The target was TusC, a subunit of a bacterial sulfurtransferase complex. Its binding site was a largely helical surface, polar at one end and hydrophobic at the other, bordered by loops and strands.

Target sequence: MTEPTPSDLLVILRHGPHGTNWLREGLDAALVAAAFGRRVSLLFMGEGVTALLRGQQAGPLGQKGTSATLEMLEMYDIETLLVEEAALERFGLTEADLMLPVRRLSAEAISRQPGAHRLVLTF

Starting minibinder, 91 residues: SRRARMARKLEALFQTMKEQYGGAEPNPGSGPQVVVDNPIVDRLAARAGGDRVLQAVVKKVTIIVELLKDDPDLVELLLEVAQRFFDSYLQ

Co-folded model of the target and the binder:
């Protein structure tokens, strides 16, 4: 059985959409990489899982729409959205609370992610 | 063509950054500290000076140059588009 092509870039997103630019910076890096045809996975960990919450309104950063940024992910063919399962549990969230389909990862599966990618960037 | 599509996507992203960082709301700096040994990146950083939009673009270009370092044709395209954006932005 032919293994799928490994992803080129893993962008780990640890921050929510409020208070800092960490999330925006990470998403921008992912989008630029994808624009150049790199295969990109996003891994939302810790507070970062809140970036995917449904129904977010304009936030303190004057966010130009979390949903608008997430629409850019689709336009740039970023389809692999991974979330830390333990973080969802800590925030009392389920997949139904998230605006996009995700793949939930156990701590063990997360530990295997860096080795499955050519480069890892953490935001 | 594929190169033209890549360039258009990147130009659109730089325009998005122009809108995001050109607004009135100040934002703290964030993200991993990445250093590359690339003279074009150094010149872009110098041209950016204190401009928040151009600083954001240089930060992203620096990260992506490192990502693309094994593909010099793509690095060239990235830097070409970035330089054109700088030229247009600075008039």
């Amino acid at each position: 059985m032919t293994e799928p092509t490994p992803s080129d870039l893993l962008v780990i997103l640890r921050h929510g959409p409020h208070g800092t630019n960490w999330l925006r910076e990470g998403l921008d890096a992912a989008l630029v990489a994808a624009a150049f045809g790199r295969r990109v996975s996003l891994l939302f960990m810790g507070e970062g899982v809140t970036a995917l919450l449904r129904g977010q309104q304009a936030g303190p950063l004057g966010q130009k729409g979390t949903s608008a940024t997430l629409e850019m992910l689709e336009m740039y063919d970023i389809e692999t959205l991974l979330v830390e399962e333990a973080a969802l549990e800590r925030f009392g969230l389920t997949e139904a609370d998230l605006m996009l389909p995700v793949r939930r990862l156990s701590a063990e599966a997360i530990s295997r992610q860096p080795g499955a990618h050519r480069l890892v960037l953490t935001f | 063509s594929r190169r033209a599509r890549m360039a258009r996507k990147l130009e659109a992203l730089f325009q998005t950054m122009k809108e995001q960082y050109g607004g009135a709301e100040p934002n703290p700096g964030s993200g991993p500290q990445v250093v590359v040994d690339n003279p074009i990146v150094d010149r872009l950083a110098a041209r950016a000076g204190g401009d928040r939009v151009l600083q954001a673009v240089v930060k992203k270009v620096t990260i992506i140059v490192e990502l693309l370092k094994d593909d010099p044709d793509l690095v060239e395209l990235l830097l070409e588009v970035a330089q054109r954006f700088f030229d247009s932005y600075l008039q």

On the target, Asn21, Arg24, Glu25 and Asp28 formed the polar end, while Leu31, Val32, Ala33, Ala35 and Phe36 formed the hydrophobic end, with Tyr76 nearby. Strands contributed Leu9, Leu119, Leu121 and Phe123. All structures and binding outcomes here were predicted, not measured.

In the Leu77Trp variant of the binder, predicted recognition of the target was poorer. Both side chains lay against target Phe36 from helix 4. Binder Ile64 gained contact with that ring, but binder Lys60 lost its salt bridge to target Glu25, suggesting that the bulky indole disturbed the fit elsewhere. The starting sequence remained the working design.

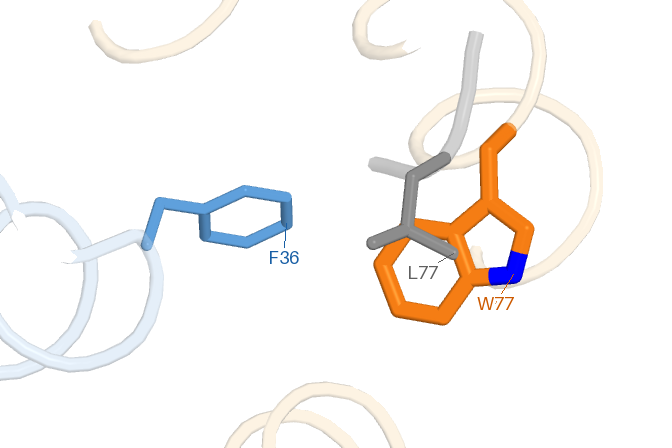
Leu77Trp beside target Phe36, with the old side chain in gray, the new one in orange and the target in blue. Here and below, any dashes link polar atoms that lie close in one sampled model; the description keeps to bonds found in a majority of the models.

Lys9Ile with Gly31Leu amounted to a predicted loss for binding and was not kept. In helix 1, binder Lys9 had rested on target Ala35 and Tyr76, with a backbone hydrogen bond to the latter; isoleucine only grazed them. Leu31, in the binder's loop, reached target Glu25. The pose shifted, and binder Leu10 and Leu13 lost contact with target Val32. Either substitution could have been responsible.

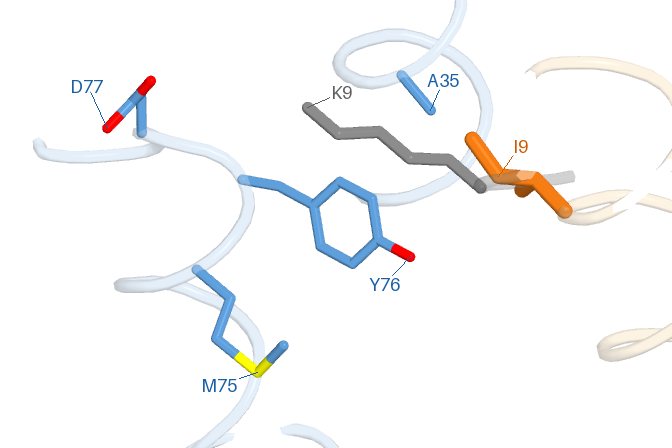
Lys9Ile with target Ala35, Met75, Tyr76 and Asp77.

When Arg52Tyr and Ala56Val were introduced into helix 3, modelled binding improved, and both entered the working design. Binder Arg52 had lacked a steady partner, whereas tyrosine hydrogen-bonded to target Asn21. Position 56 made no lasting target contact in either form. Binder Tyr21 also switched its hydrogen bond from target Glu25 to Asp28, and binder Ile64 reached target Phe36. The new bond to Asn21 may have helped, although the substitutions were not tested separately.

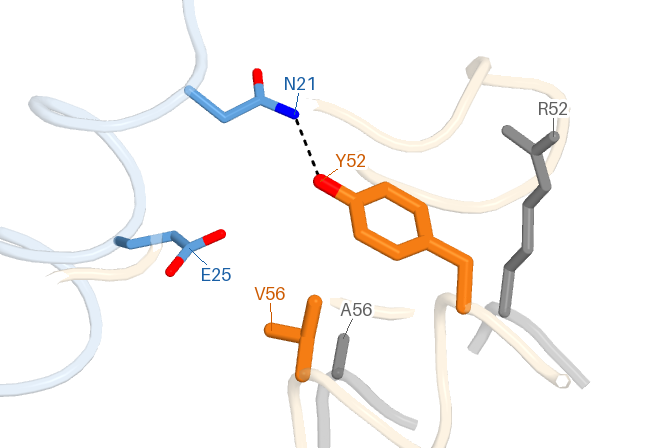
Arg52Tyr and Ala56Val with target Asn21 and Glu25.

With Lys9Ile and Ile64Lys, the binder was predicted to hold the target far less firmly, and no reliable pose emerged. From helix 3, binder Ile64 had covered target Val32, Ala33 and Phe36. Lysine would presumably bury a charge there, though losing the contacts of binder Lys9 may also have mattered.

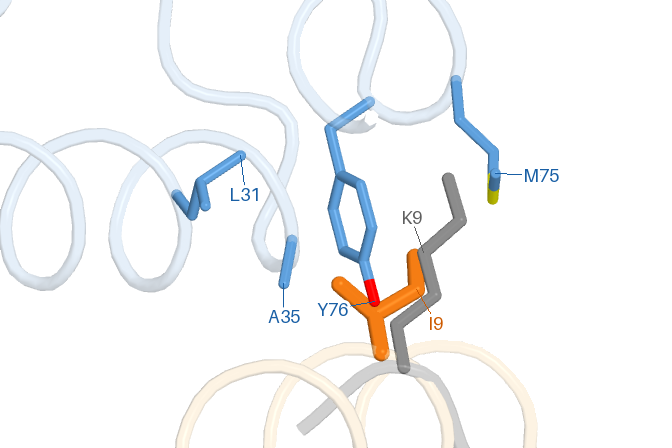
Lys9Ile laid onto the earlier pose, with target Leu31, Ala35, Met75 and Tyr76.

With Ile64Asn alone, predicted binding weakened sharply, and the binder could not be placed with confidence. Even a neutral polar group was thus poorly tolerated, probably because the amide would give up water without finding hydrogen-bond partners among the target's nonpolar side chains.

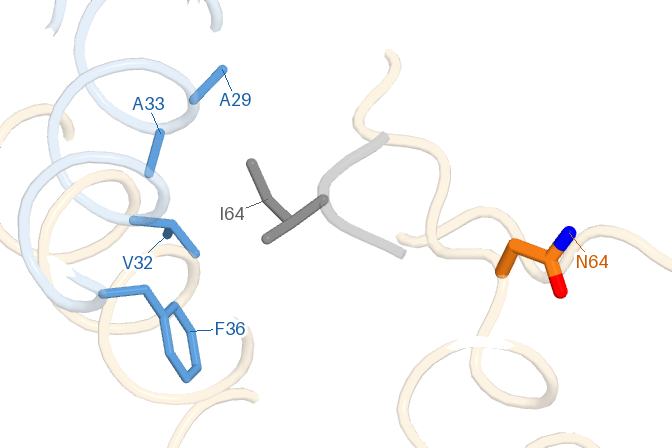
Ile64Asn laid onto the earlier pose, with target Ala29, Val32, Ala33 and Phe36.

In the variant combining Lys9Tyr and Leu10Arg, computed recognition was far poorer, with no dependable pose. Binder Leu10 had met target Val32 and Phe36 from helix 1. A charged guanidinium seems ill suited to that patch, but its effect could not be separated from that of the adjacent tyrosine.

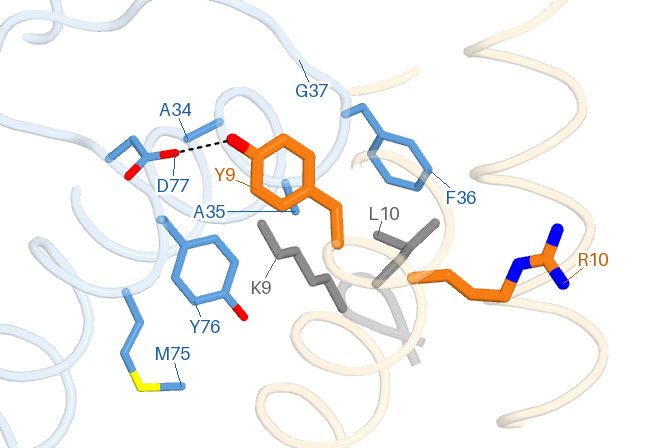
Lys9Tyr and Leu10Arg near target Ala35, Phe36, Met75 and Tyr76.

Ile63Gly was essentially neutral for predicted binding and was not adopted. In helix 3, isoleucine had contacted target Leu121, while glycine merely brushed target Leu119. Binder Pro32 lost contact with target Leu121 and Phe123, but binder Tyr21, Glu25 and Asn27 gained hydrogen bonds at the polar end. These may have compensated, or the strand contacts may have contributed little.

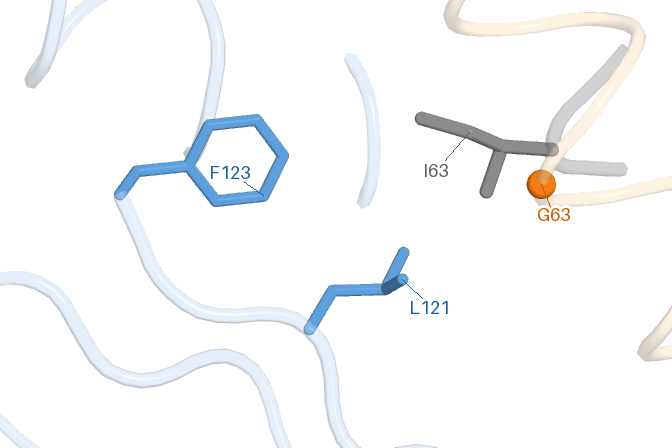
Ile63Gly with target Leu121 and Phe123.

When Gly29Ser and Leu68Glu were introduced into the working design, modelled binding was greatly weakened and the pose became uncertain. Gly29, in the binder's loop, had only skimmed target Trp22, whereas Leu68 in its helix 3 had lain against target Phe36 and Arg38. A carboxylate beside the aromatic ring is a plausible cause, despite the nearby arginine, although serine might also have altered the loop.

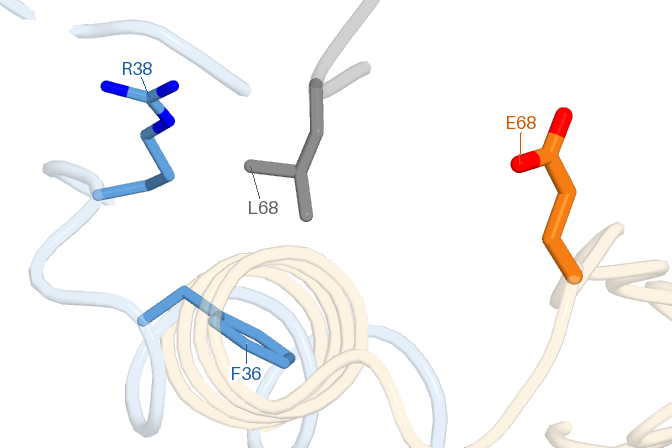
Leu68Glu laid onto the earlier pose, with target Phe36 and Arg38.

With Tyr21Lys and Asn27Tyr, the binder was expected to hold the target much less firmly. In helix 1, binder Tyr21 had contacted target Asn21 and Arg24 and hydrogen-bonded to target Asp28. Lysine scarcely engaged this region, despite its acidic residues. In the binder's loop, Tyr27 retained contact with target Thr20 but not Asn21. Shape and hydrogen-bond geometry may matter more here than complementary charge.

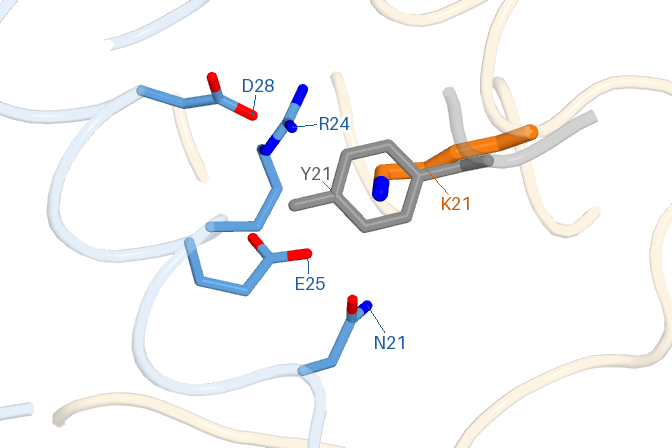
Tyr21Lys with target Asn21, Arg24, Glu25 and Asp28.

With Lys9Arg, predicted binding held steady. Arginine, also long and positively charged, preserved the contacts with target Ala35 and Tyr76 and added a hydrogen bond to the backbone of target Met75. The extra bond brought no evident benefit, and the working design kept lysine.

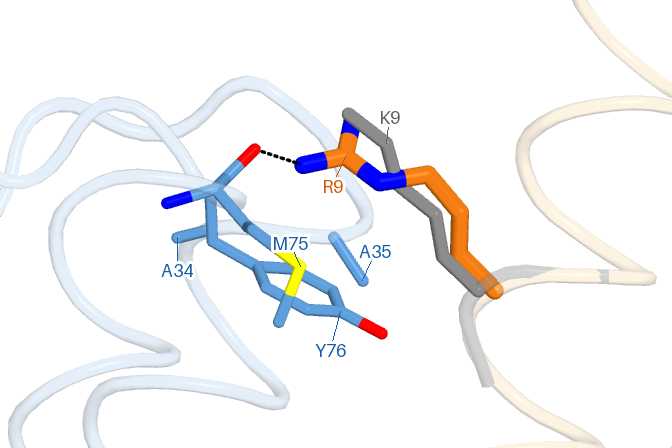
Lys9Arg with target Ala34, Ala35, Met75 and Tyr76.

In the variant carrying Leu13Phe and Tyr21Met, modelled recognition was much poorer. Binder Leu13, in helix 1, had fitted among target Leu31, Val32 and Tyr76, of which phenylalanine kept only Val32. Methionine, lacking the tyrosine hydroxyl, found no stable partner, and binder Lys9 lost its hold on target Ala35 and Tyr76. New contacts from helix 3 apparently could not offset these losses along helix 1.

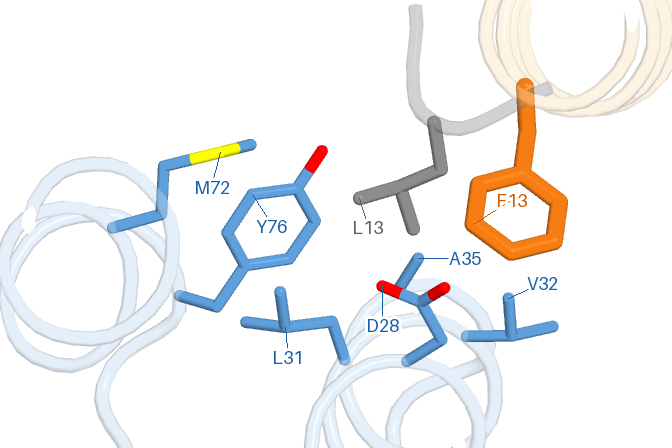
Leu13Phe with target Asp28, Leu31, Val32, Ala35, Met72 and Tyr76.

Leu10Lys with Tyr21Arg represented a large predicted loss for binding and yielded no trustworthy pose. The pair put a charge where leucine had met target Val32 and Phe36, and removed the phenol that had bonded to target Asp28. Either change might account for the result.

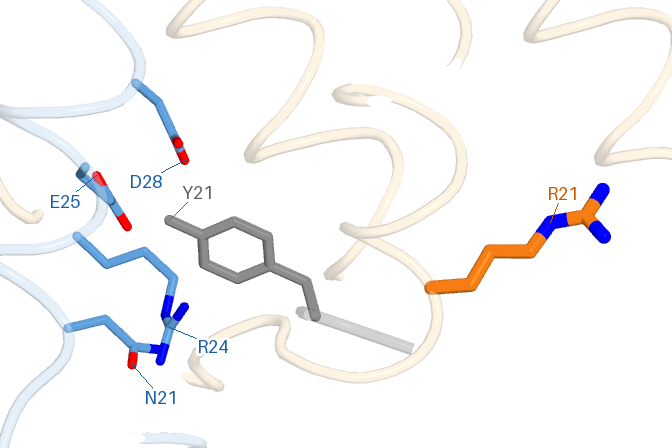
Tyr21Arg laid onto the earlier pose, with target Asn21, Arg24, Glu25 and Asp28.

When Gln20Asn was introduced into helix 1, computed binding improved, and the substitution joined the working design. The shorter amide still lay against target Arg24 but no longer hydrogen-bonded to it, and binder Tyr52 lost its bond to target Asn21. In exchange, binder Tyr21 bonded to the backbone of target Glu25, and binder Asn27 to the backbones of target Asn21 and Trp22. Shortening the side chain may have let its neighbours settle more favorably.

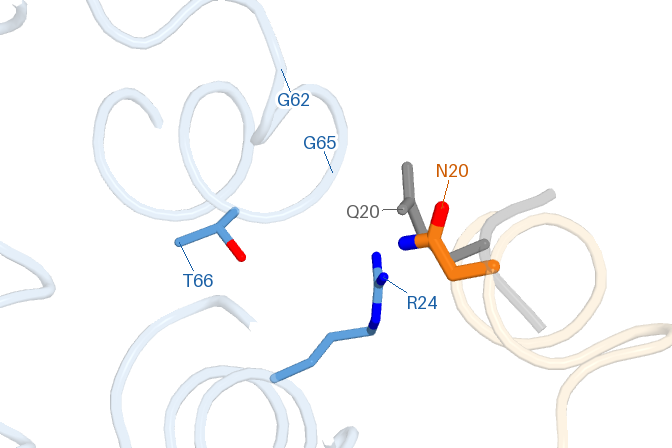
Gln20Asn with target Arg24, Gly62, Gly65 and Thr66.

With Ser30Pro and Leu78Val, the binder was predicted to hold the target more firmly, and both were carried forward. Loop position 30 still only grazed target Trp22, and position 78 in helix 4 still met target Phe36. Binder Tyr52 regained its bond to target Asn21, while other contacts lapsed, including that of binder Leu74 with target Phe36. Proline may have stiffened the loop, but the contacts did not clearly explain the gain.

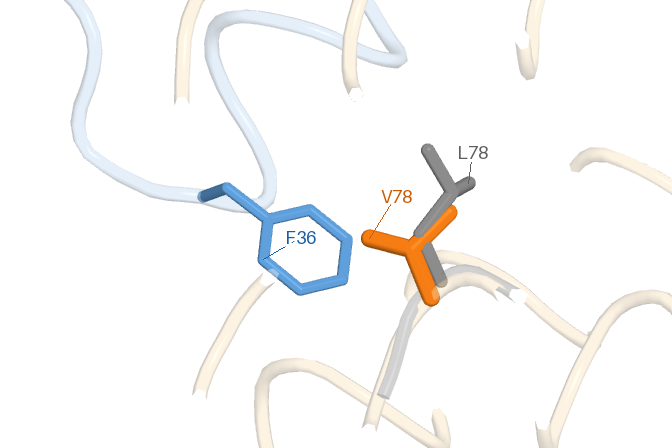
Leu78Val beside target Phe36.

With Pro28Leu, modelled binding stayed about the same, and proline was retained. This binder loop position exchanged packing against target Thr20 for a glancing contact with target Trp22, suggesting that the Thr20 contact was dispensable.

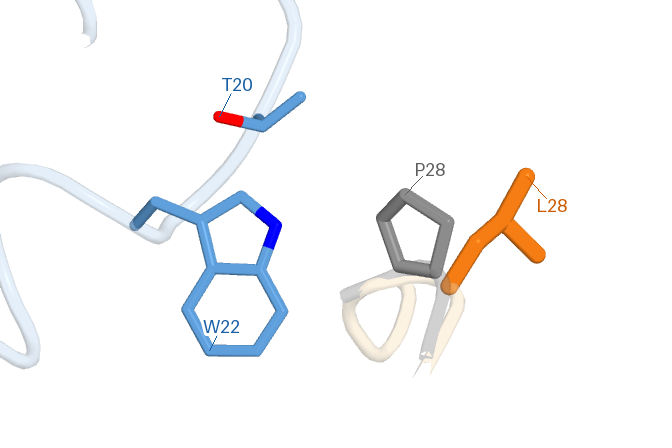
Pro28Leu with target Thr20 and Trp22.

In the Ile64Asn variant of the updated working design, predicted recognition was far poorer. Asparagine made no steady contact where isoleucine had covered target Val32, Ala33 and Phe36. The binder shifted, breaking the bond from its Tyr52 to target Asn21 and the salt bridge from its Lys60 to target Glu25. The intervening gains had evidently not removed the need for a hydrophobic residue here.

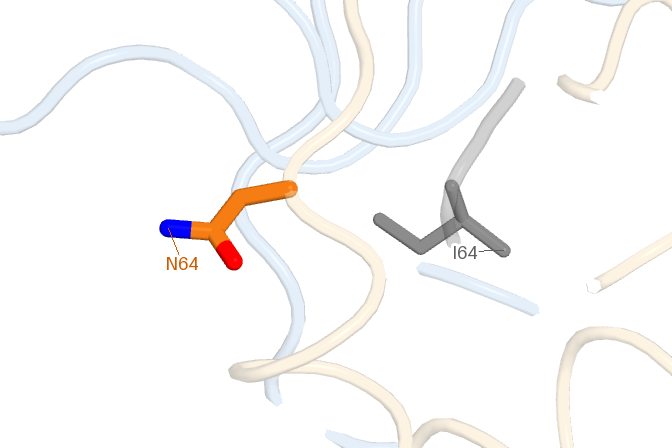
Ile64Asn with the old binder laid onto the new pose and no target residue close enough to be drawn.

The best design combined Gln20Asn, Ser30Pro, Arg52Tyr, Ala56Val and Leu78Val. It was predicted to bind far better than the starting sequence, with a confidently modelled interface.

Final sequence: SRRARMARKLEALFQTMKENYGGAEPNPGPGPQVVVDNPIVDRLAARAGGDYVLQVVVKKVTIIVELLKDDPDLVELVLEVAQRFFDSYLQ

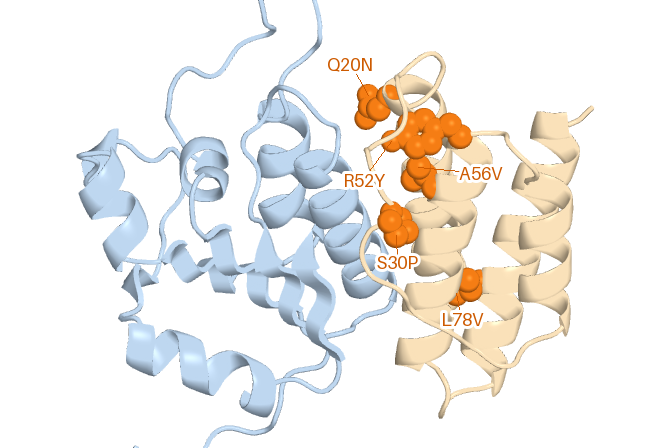
The final complex, with the target in pale blue, the binder in pale orange and side chains that differ from the start as orange spheres.

Overall, the predictions favored aliphatic cover over target Val32 and Phe36, supplied by binder Leu10, Leu13, Ile64, Leu68, Leu77 and Val78. The evidence was most direct for Ile64, where a polar replacement alone was very costly. Charges at binder positions 10, 64 and 68 and a larger ring at 13 appeared best avoided, although each was tested only alongside another substitution; tryptophan at 77 was unfavorable by itself. Binder position 9 accepted either lysine or arginine beside target Tyr76, while positions 28 and 63 tolerated the changes tried.

At the polar end, the predictions favored neutral hydrogen-bonding side chains on the binder: Tyr21 facing target Asp28, Asn27 along the target backbone, and possibly Tyr52 facing target Asn21. Every variant that replaced binder Tyr21 fared much worse, though each carried a second substitution. The preferred arrangement also kept binder Lys60 paired with target Glu25 and placed asparagine, rather than the longer glutamine, at binder position 20 beside target Arg24.